The target, a DUF2441 domain-containing protein from Enterobacterales: MNGGDDNGEGKALLIGLVFELVRRSHFPEKPSRYQSLFACEQLNEVKQFRALLAKERGDENILTAPIYEVLSWEPVHRGDMNLLNGNCPVLELYHRAHLYWSGEPAPVKKGKEEEKPFWELLIPLPVVFGHRVPEPMEPSSA

The starting design, a 66-residue minibinder: MKYTYEELKAMDPAERQRALAELREEARENGGYRLFKDDEEAQEVIDAANEFLDDEDIAQLFNLRR

The two are predicted to dock like this:
């Protein structure tokens, strides 16, 4: 869902459902993905995500998409987005859900030791937005 | 120390400002950065997120624009 490597809405729904069931059963103190906003913990992370999204969608307009600071009164959750991949058997997806809610990174595969976690924050509602982040780049092609 | 939305609505204005200041300090440690398609989408999400609180109080406390 968060990339464009989605082979169908059915897999996105399956991932969402499995992750919520594990959360309710084993991590009830964590915020629900259905009642939270996605964000990145650090500014450089959200800028990297924006660049990746622009490349994956082939849409350079995304490079100028605005970034806002988002604040939360409730504890947030930090999970590795690499675990949100549904190209796996259901039992493995269940295991990935446990890792995600534990705050653990996706396991490093042999031969890919340089693959790094890609952290996301779940910020529970209600939220408050801070300032638009000032950036030196402006839309100049208009 | 957290306040519920209903507790915040029930407070006198002066007490509410103090409670929001406490929440703002804690919220700085629980914040992040979110990408929006454009400022119009961001404004729509801000409005939706604040539907249960007085937008003026929240905007002033966190330096949000009206």
């Amino acid at each position: 869902m968060n990339g464009g490597d989605d082979n169908g809405e059915g897999k996105a729904l399956l991932i969402g459902l499995v992750f919520e069931l594990v959360r309710r059963s084993h991590f009830p103190e964590k915020p629900s993905r259905y009642q939270s906003l996605f964000a990145c913990e650090q500014l450089n992370e959200v800028k990297q995500f924006r660049a990746l999204l622009a490349k994956e969608r082939g849409d350079e307009n995304i490079l100028t998409a605005p970034i806002y600071e988002v604040l939360s009164w409730e504890p947030v959750h930090r999970g590795d987005m690499n675990l949100l991949n549904g190209n796996c058997p259901v039992l493995e997806l269940y295991h990935r859900a446990h890792l995600y809610w534990s705050g653990e990174p996706a396991p490093v595969k042999k031969g890919k030791e340089e693959e790094k976690p890609f952290w996301e924050l779940l910020i529970p509602l209600p939220v408050v937005f801070g300032h638009r982040v000032p950036e030196p780049m402006e839309p100049s092609s208009a | 120390m957290k306040y519920t939305y209903e507790e915040l609505k029930a407070m006198d204005p002066a007490e509410r400002q103090r409670a929001l200041a406490e929440l703002r300090e804690e919220a700085r440690e629980n914040g992040g950065y979110r990408l929006f398609k454009d400022d119009e989408e961001a404004q729509e999400v801000i409005d939706a997120a604040n539907e249960f609180l007085d937008d003026e109080d929240i905007a002033q406390l966190f330096n949000l624009r009206r």

The site centred on the target's strands. Binder residues G32 to F36 made backbone hydrogen bonds with target C40, P66, Y68 and V70, while the binder's third helix lay across target Y68 and F129. All structures and outcomes here were computed rather than measured, and real binding may differ.

## Variant 1: K2V

Binder K2, in the N-terminal loop, had no lasting contact with the target. Valine was predicted to be tolerated, and the starting design remained the parent. V2 made no stable contact either, which probably explains why losing the charge mattered little.

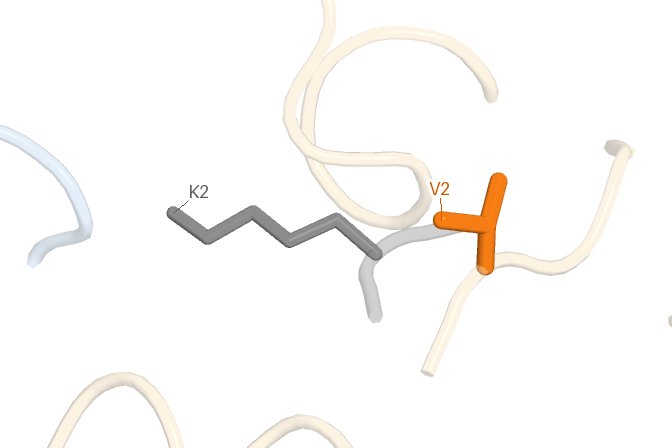
K2V, with the old side chain gray and the new orange; target residues, otherwise blue, are too distant to appear. Each close-up shows one of several predicted models, with close polar atoms joined by dashes; the description keeps to bonds found in a majority of the models.

## Variant 2: L23F, L35V, D38F

Binder L23 rested on target W73, L35 on target F49, R50 and A65, and D38 grazed target P66. Predicted affinity decreased, and the parent was kept. The variant could not be placed reliably. Valine may have been too short for leucine's patch, but no mutation was isolated.

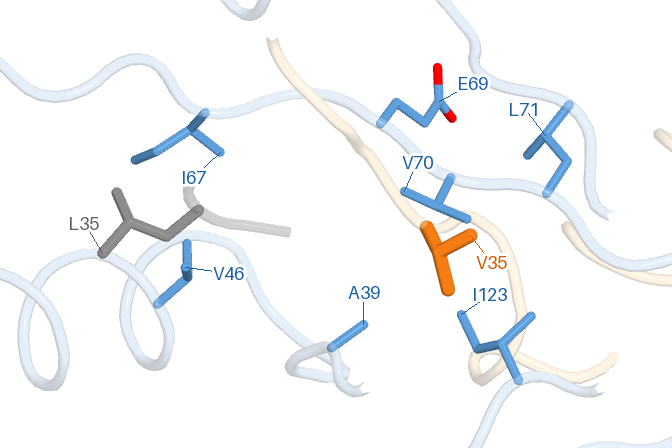
L35V, overlaid on the parent's pose near target V46, I67 and E69.

## Variant 3: N30W

N30, in the binder's strand, lay against target S72. Predicted affinity held steady, and the mutation was not adopted. W30 made a backbone hydrogen bond with target S72 and touched target W73, E74 and P75, so added contacts alone did not make a better design.

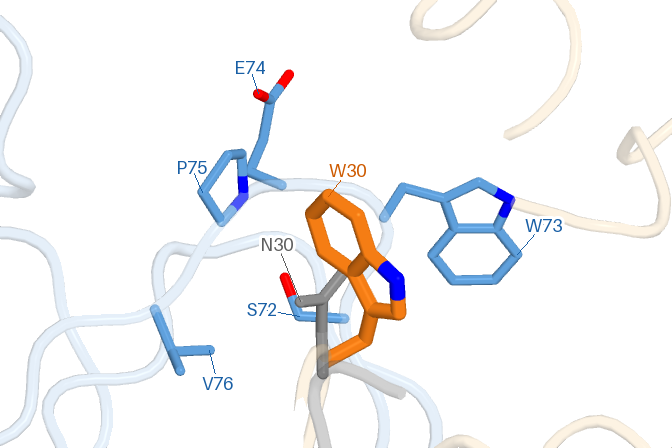
N30W beside target S72 to V76.

## Variant 4: K2E

This mutation reversed the charge of binder K2, which lay outside the interface. The variant matched the parent in silico and was set aside. E2 found no lasting partner, again suggesting a position with little influence.

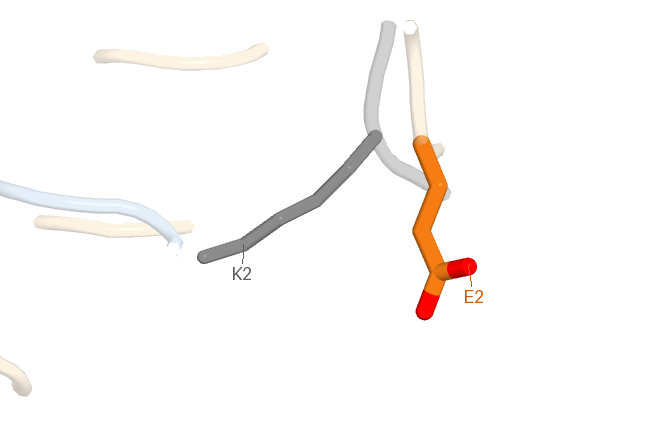
K2E, with no target residue near enough to show.

## Variant 5: R34F, D39F, N50K

Binder R34 touched target L37 and V70 and hydrogen-bonded to the backbones of target F38 and Y68. Binder D39 bonded with target Y68 and R132, while N50 had no regular partner. The result was a predicted loss, so the parent stayed. No dependable pose emerged, but phenylalanine cannot supply the side-chain hydrogen bonds of arginine or aspartate, a plausible cause.

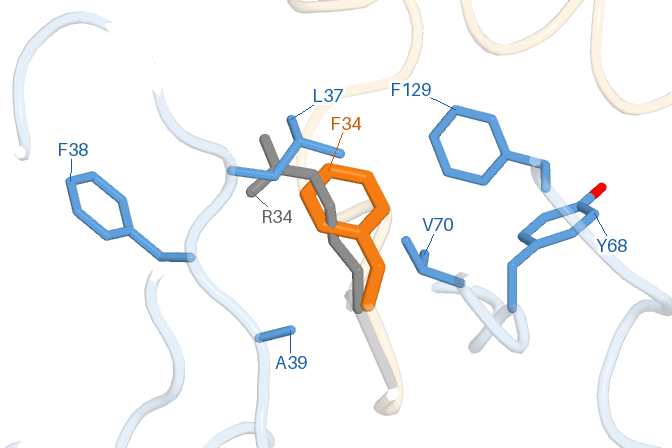
R34F among target L37, F38, Y68 and V70.

## Variant 6: D38H

Binder D38, in the loop after the strand, only brushed target P66. Histidine was predicted to be damaging and was dropped. Its pose was uncertain, and so slight an original contact did not explain the loss.

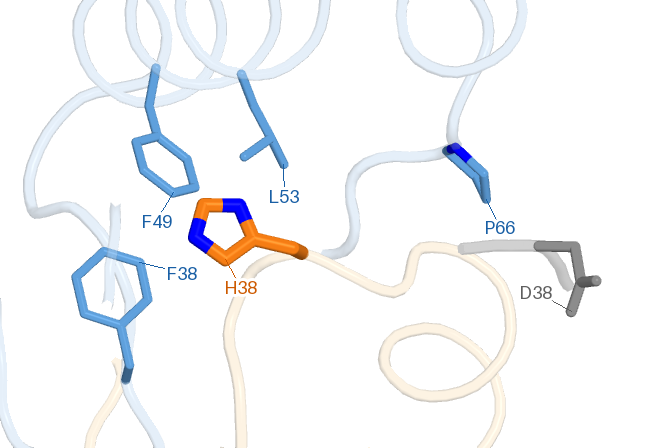
D38H, overlaid on the parent's pose near target F49, L53 and P66.

## Variant 7: L35P, F36I, L64V

Binder L35 sat against target F49, R50 and A65, F36 met target P66, Y68 and F129, and L64 had no persistent contact. The variant underperformed in silico and was discarded. Its placement was unresolved. Proline lacks a backbone NH and may have distorted the pairing strand, though the other mutations could have contributed.

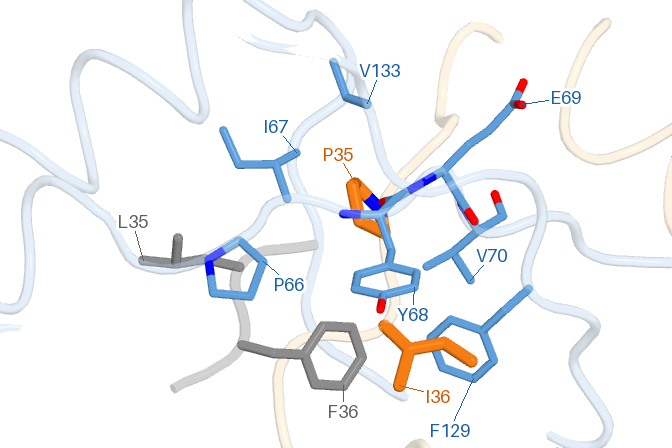
F36I and L35P, overlaid on the parent's pose near target P66, Y68 and F129.

## Variant 8: Y5L, Y33F, D38S

Binder Y5, in the first helix, had no stable contact, and D38 skimmed target P66. Binder Y33 lay among target E41, Q42, L43, V46, I67, E69 and V133. Predicted affinity increased, and this variant became the parent.

F33 kept the backbone bond to target C40 and all those neighbours except E41. Contacts at binder positions 5 and 38 were unchanged, while binder V45 gained target L37. The largely nonpolar pocket may prefer a ring without a hydroxyl, but the gain belonged to the three mutations together.

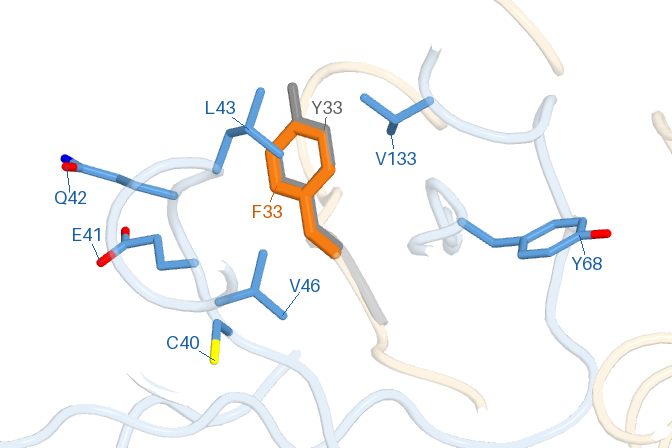
Y33F among target C40, E41, L43, V46 and V133.

## Variant 9: L64F

In the new parent, binder L64, near the C-terminus, touched target V128 and F129. Phenylalanine brought no predicted change and was not retained. F64 met target F129 and G130, apparently an even trade.

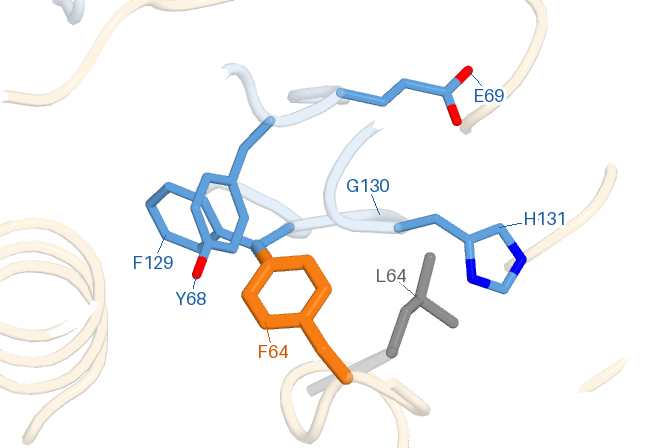
L64F near target F129, G130 and H131, with the parent overlaid.

## Variant 10: L23Y, L35D, K37S

Binder L23 contacted target W73, L35 occupied the patch at target F49, and K37 grazed target A65 and P66. A large predicted loss left the parent in place. There was no trustworthy pose, but putting a charged aspartate against a nonpolar surface was one likely cost.

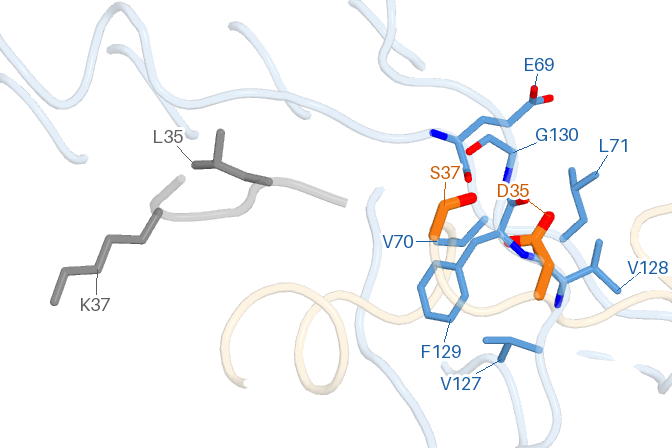
L35D and K37S, overlaid on the parent's pose near target V70, V128 and F129.

## Variant 11: G32K, F33D, L35H

Binder G32 paired with the backbone of target V70, F33 filled the pocket by target V46 and I67, and L35 leaned on target F49. By the model, the variant was far less likely to bind, and it was rejected. It had no settled pose. Crowding the glycine position while making two hydrophobic anchors polar probably disrupted the strand's fit.

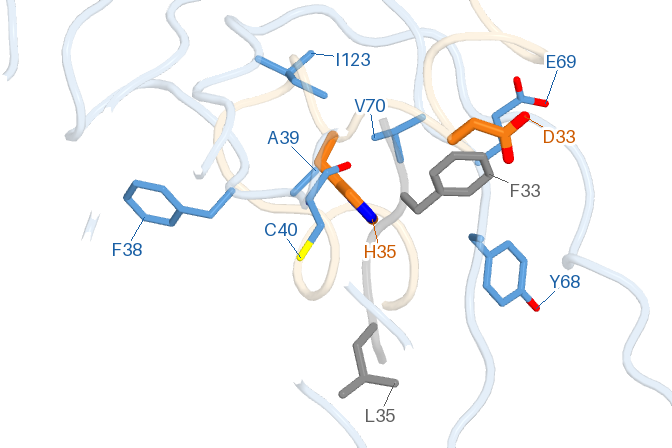
F33D and L35H, overlaid on the parent's pose near target C40, Y68 and V70.

## Variant 12: A49Q

A49, on the binder's third helix, scarcely reached target L125 and F129. Glutamine gave a large predicted gain, and the variant became the parent.

Q49 lay against target P126 and F129 and hydrogen-bonded to the backbone of target V127. The longer side chain probably bridged a gap, bringing its amide to an available backbone group. Elsewhere, binder R28 gained target W73 and V128, while binder L23 and A27 released W73.

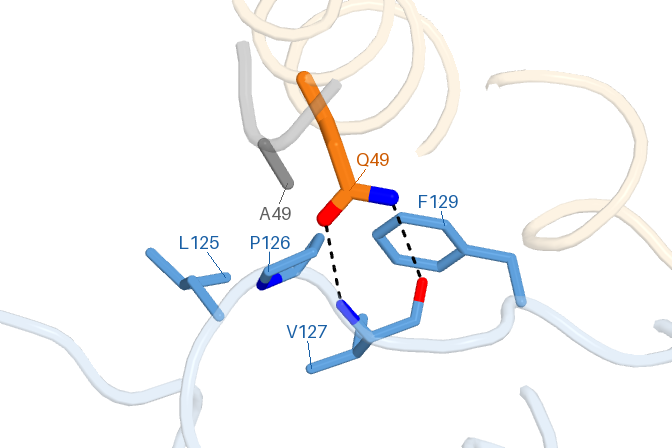
A49Q with target L125, P126, V127 and F129.

## Variant 13: D39I

Binder D39, at the start of the third helix, touched target P66, hydrogen-bonded to target Y68 and formed a salt bridge with target R132. Predicted affinity decreased sharply, so aspartate stayed. I39 still touched P66 and R132 but made neither polar bond, suggesting that the carboxylate mattered more than filling the space.

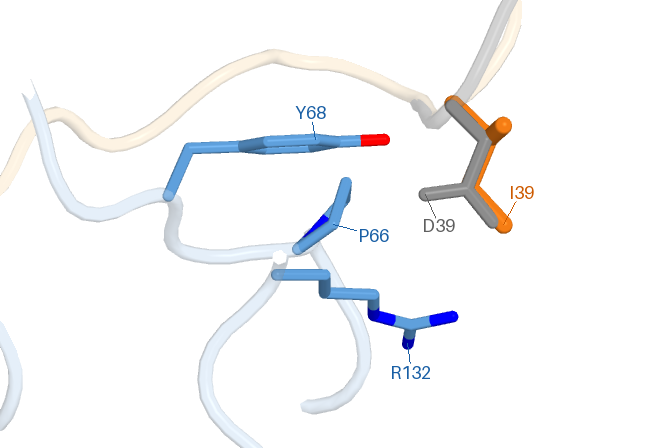
D39I with target P66, Y68 and R132.

## Variant 14: L64V

Binder L64 now rested on target V128 and paired with the backbone of target F129. Valine was predicted to be very damaging and was not kept. V64 held the backbone bond but packed against target F129 to H131, and binder R28 lost target W73 and V128. Since phenylalanine was tolerated in the previous parent, valine's short, β-branched shape may have been the problem.

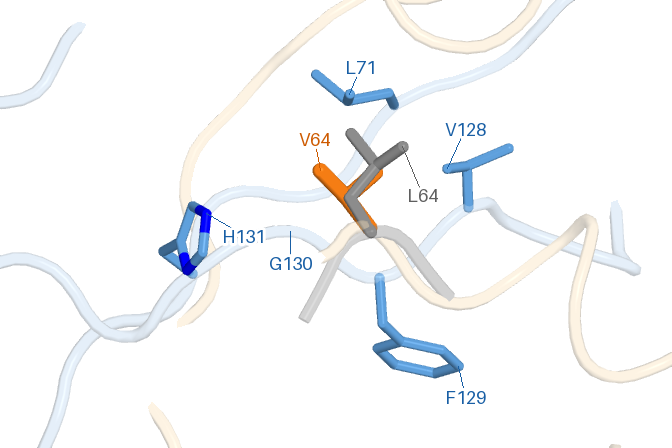
L64V beside target V128 to H131.

## Variant 15: A42M

Binder A42 faced target Y68 from the third helix. The variant underperformed the parent in silico, and alanine remained. M42 found no new partner, and binder Q49 lost target F129, perhaps because the extra bulk nudged the helix.

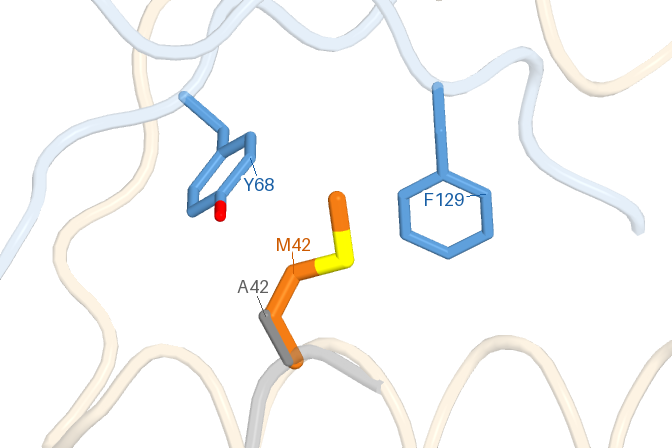
A42M with target Y68 and F129.

## Variant 16: E26Q, F36I, N63A

In the binder's loops, E26 touched target W73, F36 engaged target P66 and Y68, and N63 brushed target F129. The predicted loss was large, and the parent stood. Q26 hardly reached W73 and A63 lost contact, while I36 kept its partners and added target F129. Binder R28 again left target W73 and V128, so a wider rearrangement may have been responsible, though no single mutation could be blamed.

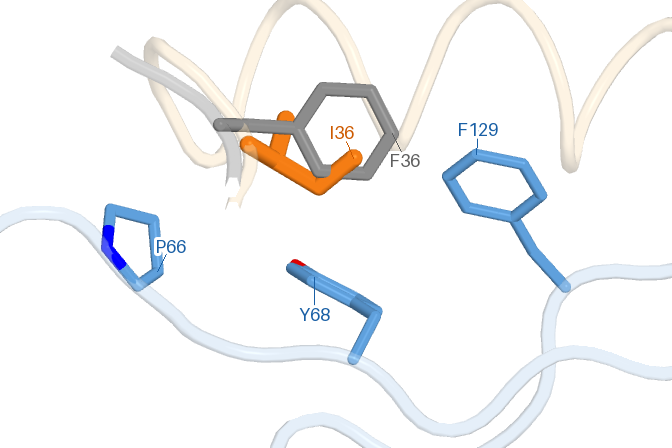
F36I with target P66, Y68 and F129.

## The resulting design

The best design carried Y5L, Y33F, D38S and A49Q, and far outperformed the start in silico: MKYTLEELKAMDPAERQRALAELREEARENGGFRLFKSDEEAQEVIDAQNEFLDDEDIAQLFNLRR

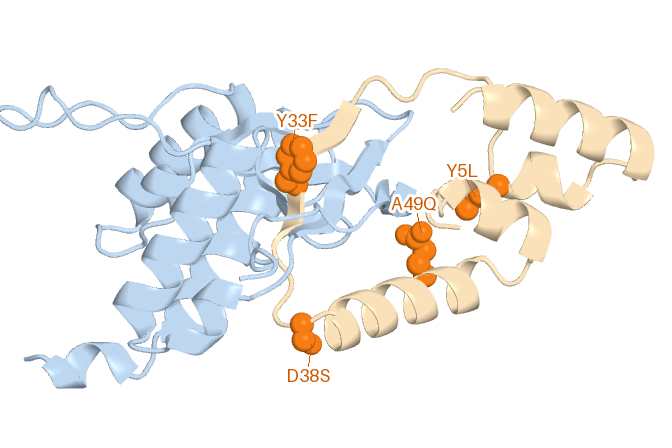
The final complex, with the target pale blue, the binder pale orange and the mutated side chains as orange spheres.

## What the target wanted

The predictions favored a binder strand paired with the target's backbone, carrying G32, an aromatic ring at 33, R34 and L35, followed by F36. These side-chain preferences were tentative, because they came from combined mutations.

Single mutations gave firmer guidance. On the binder's third helix, the model favored aspartate at 39 for target Y68 and R132, a small residue at 42, and glutamine at 49 to reach the backbone of target V127. Binder position 64 suited leucine and, in an earlier parent, accepted phenylalanine.

The predictions argued against histidine at binder position 38, a nonpolar residue at 39, methionine at 42, valine at 64, and combinations that put charge or proline in place of the strand's hydrophobic anchors.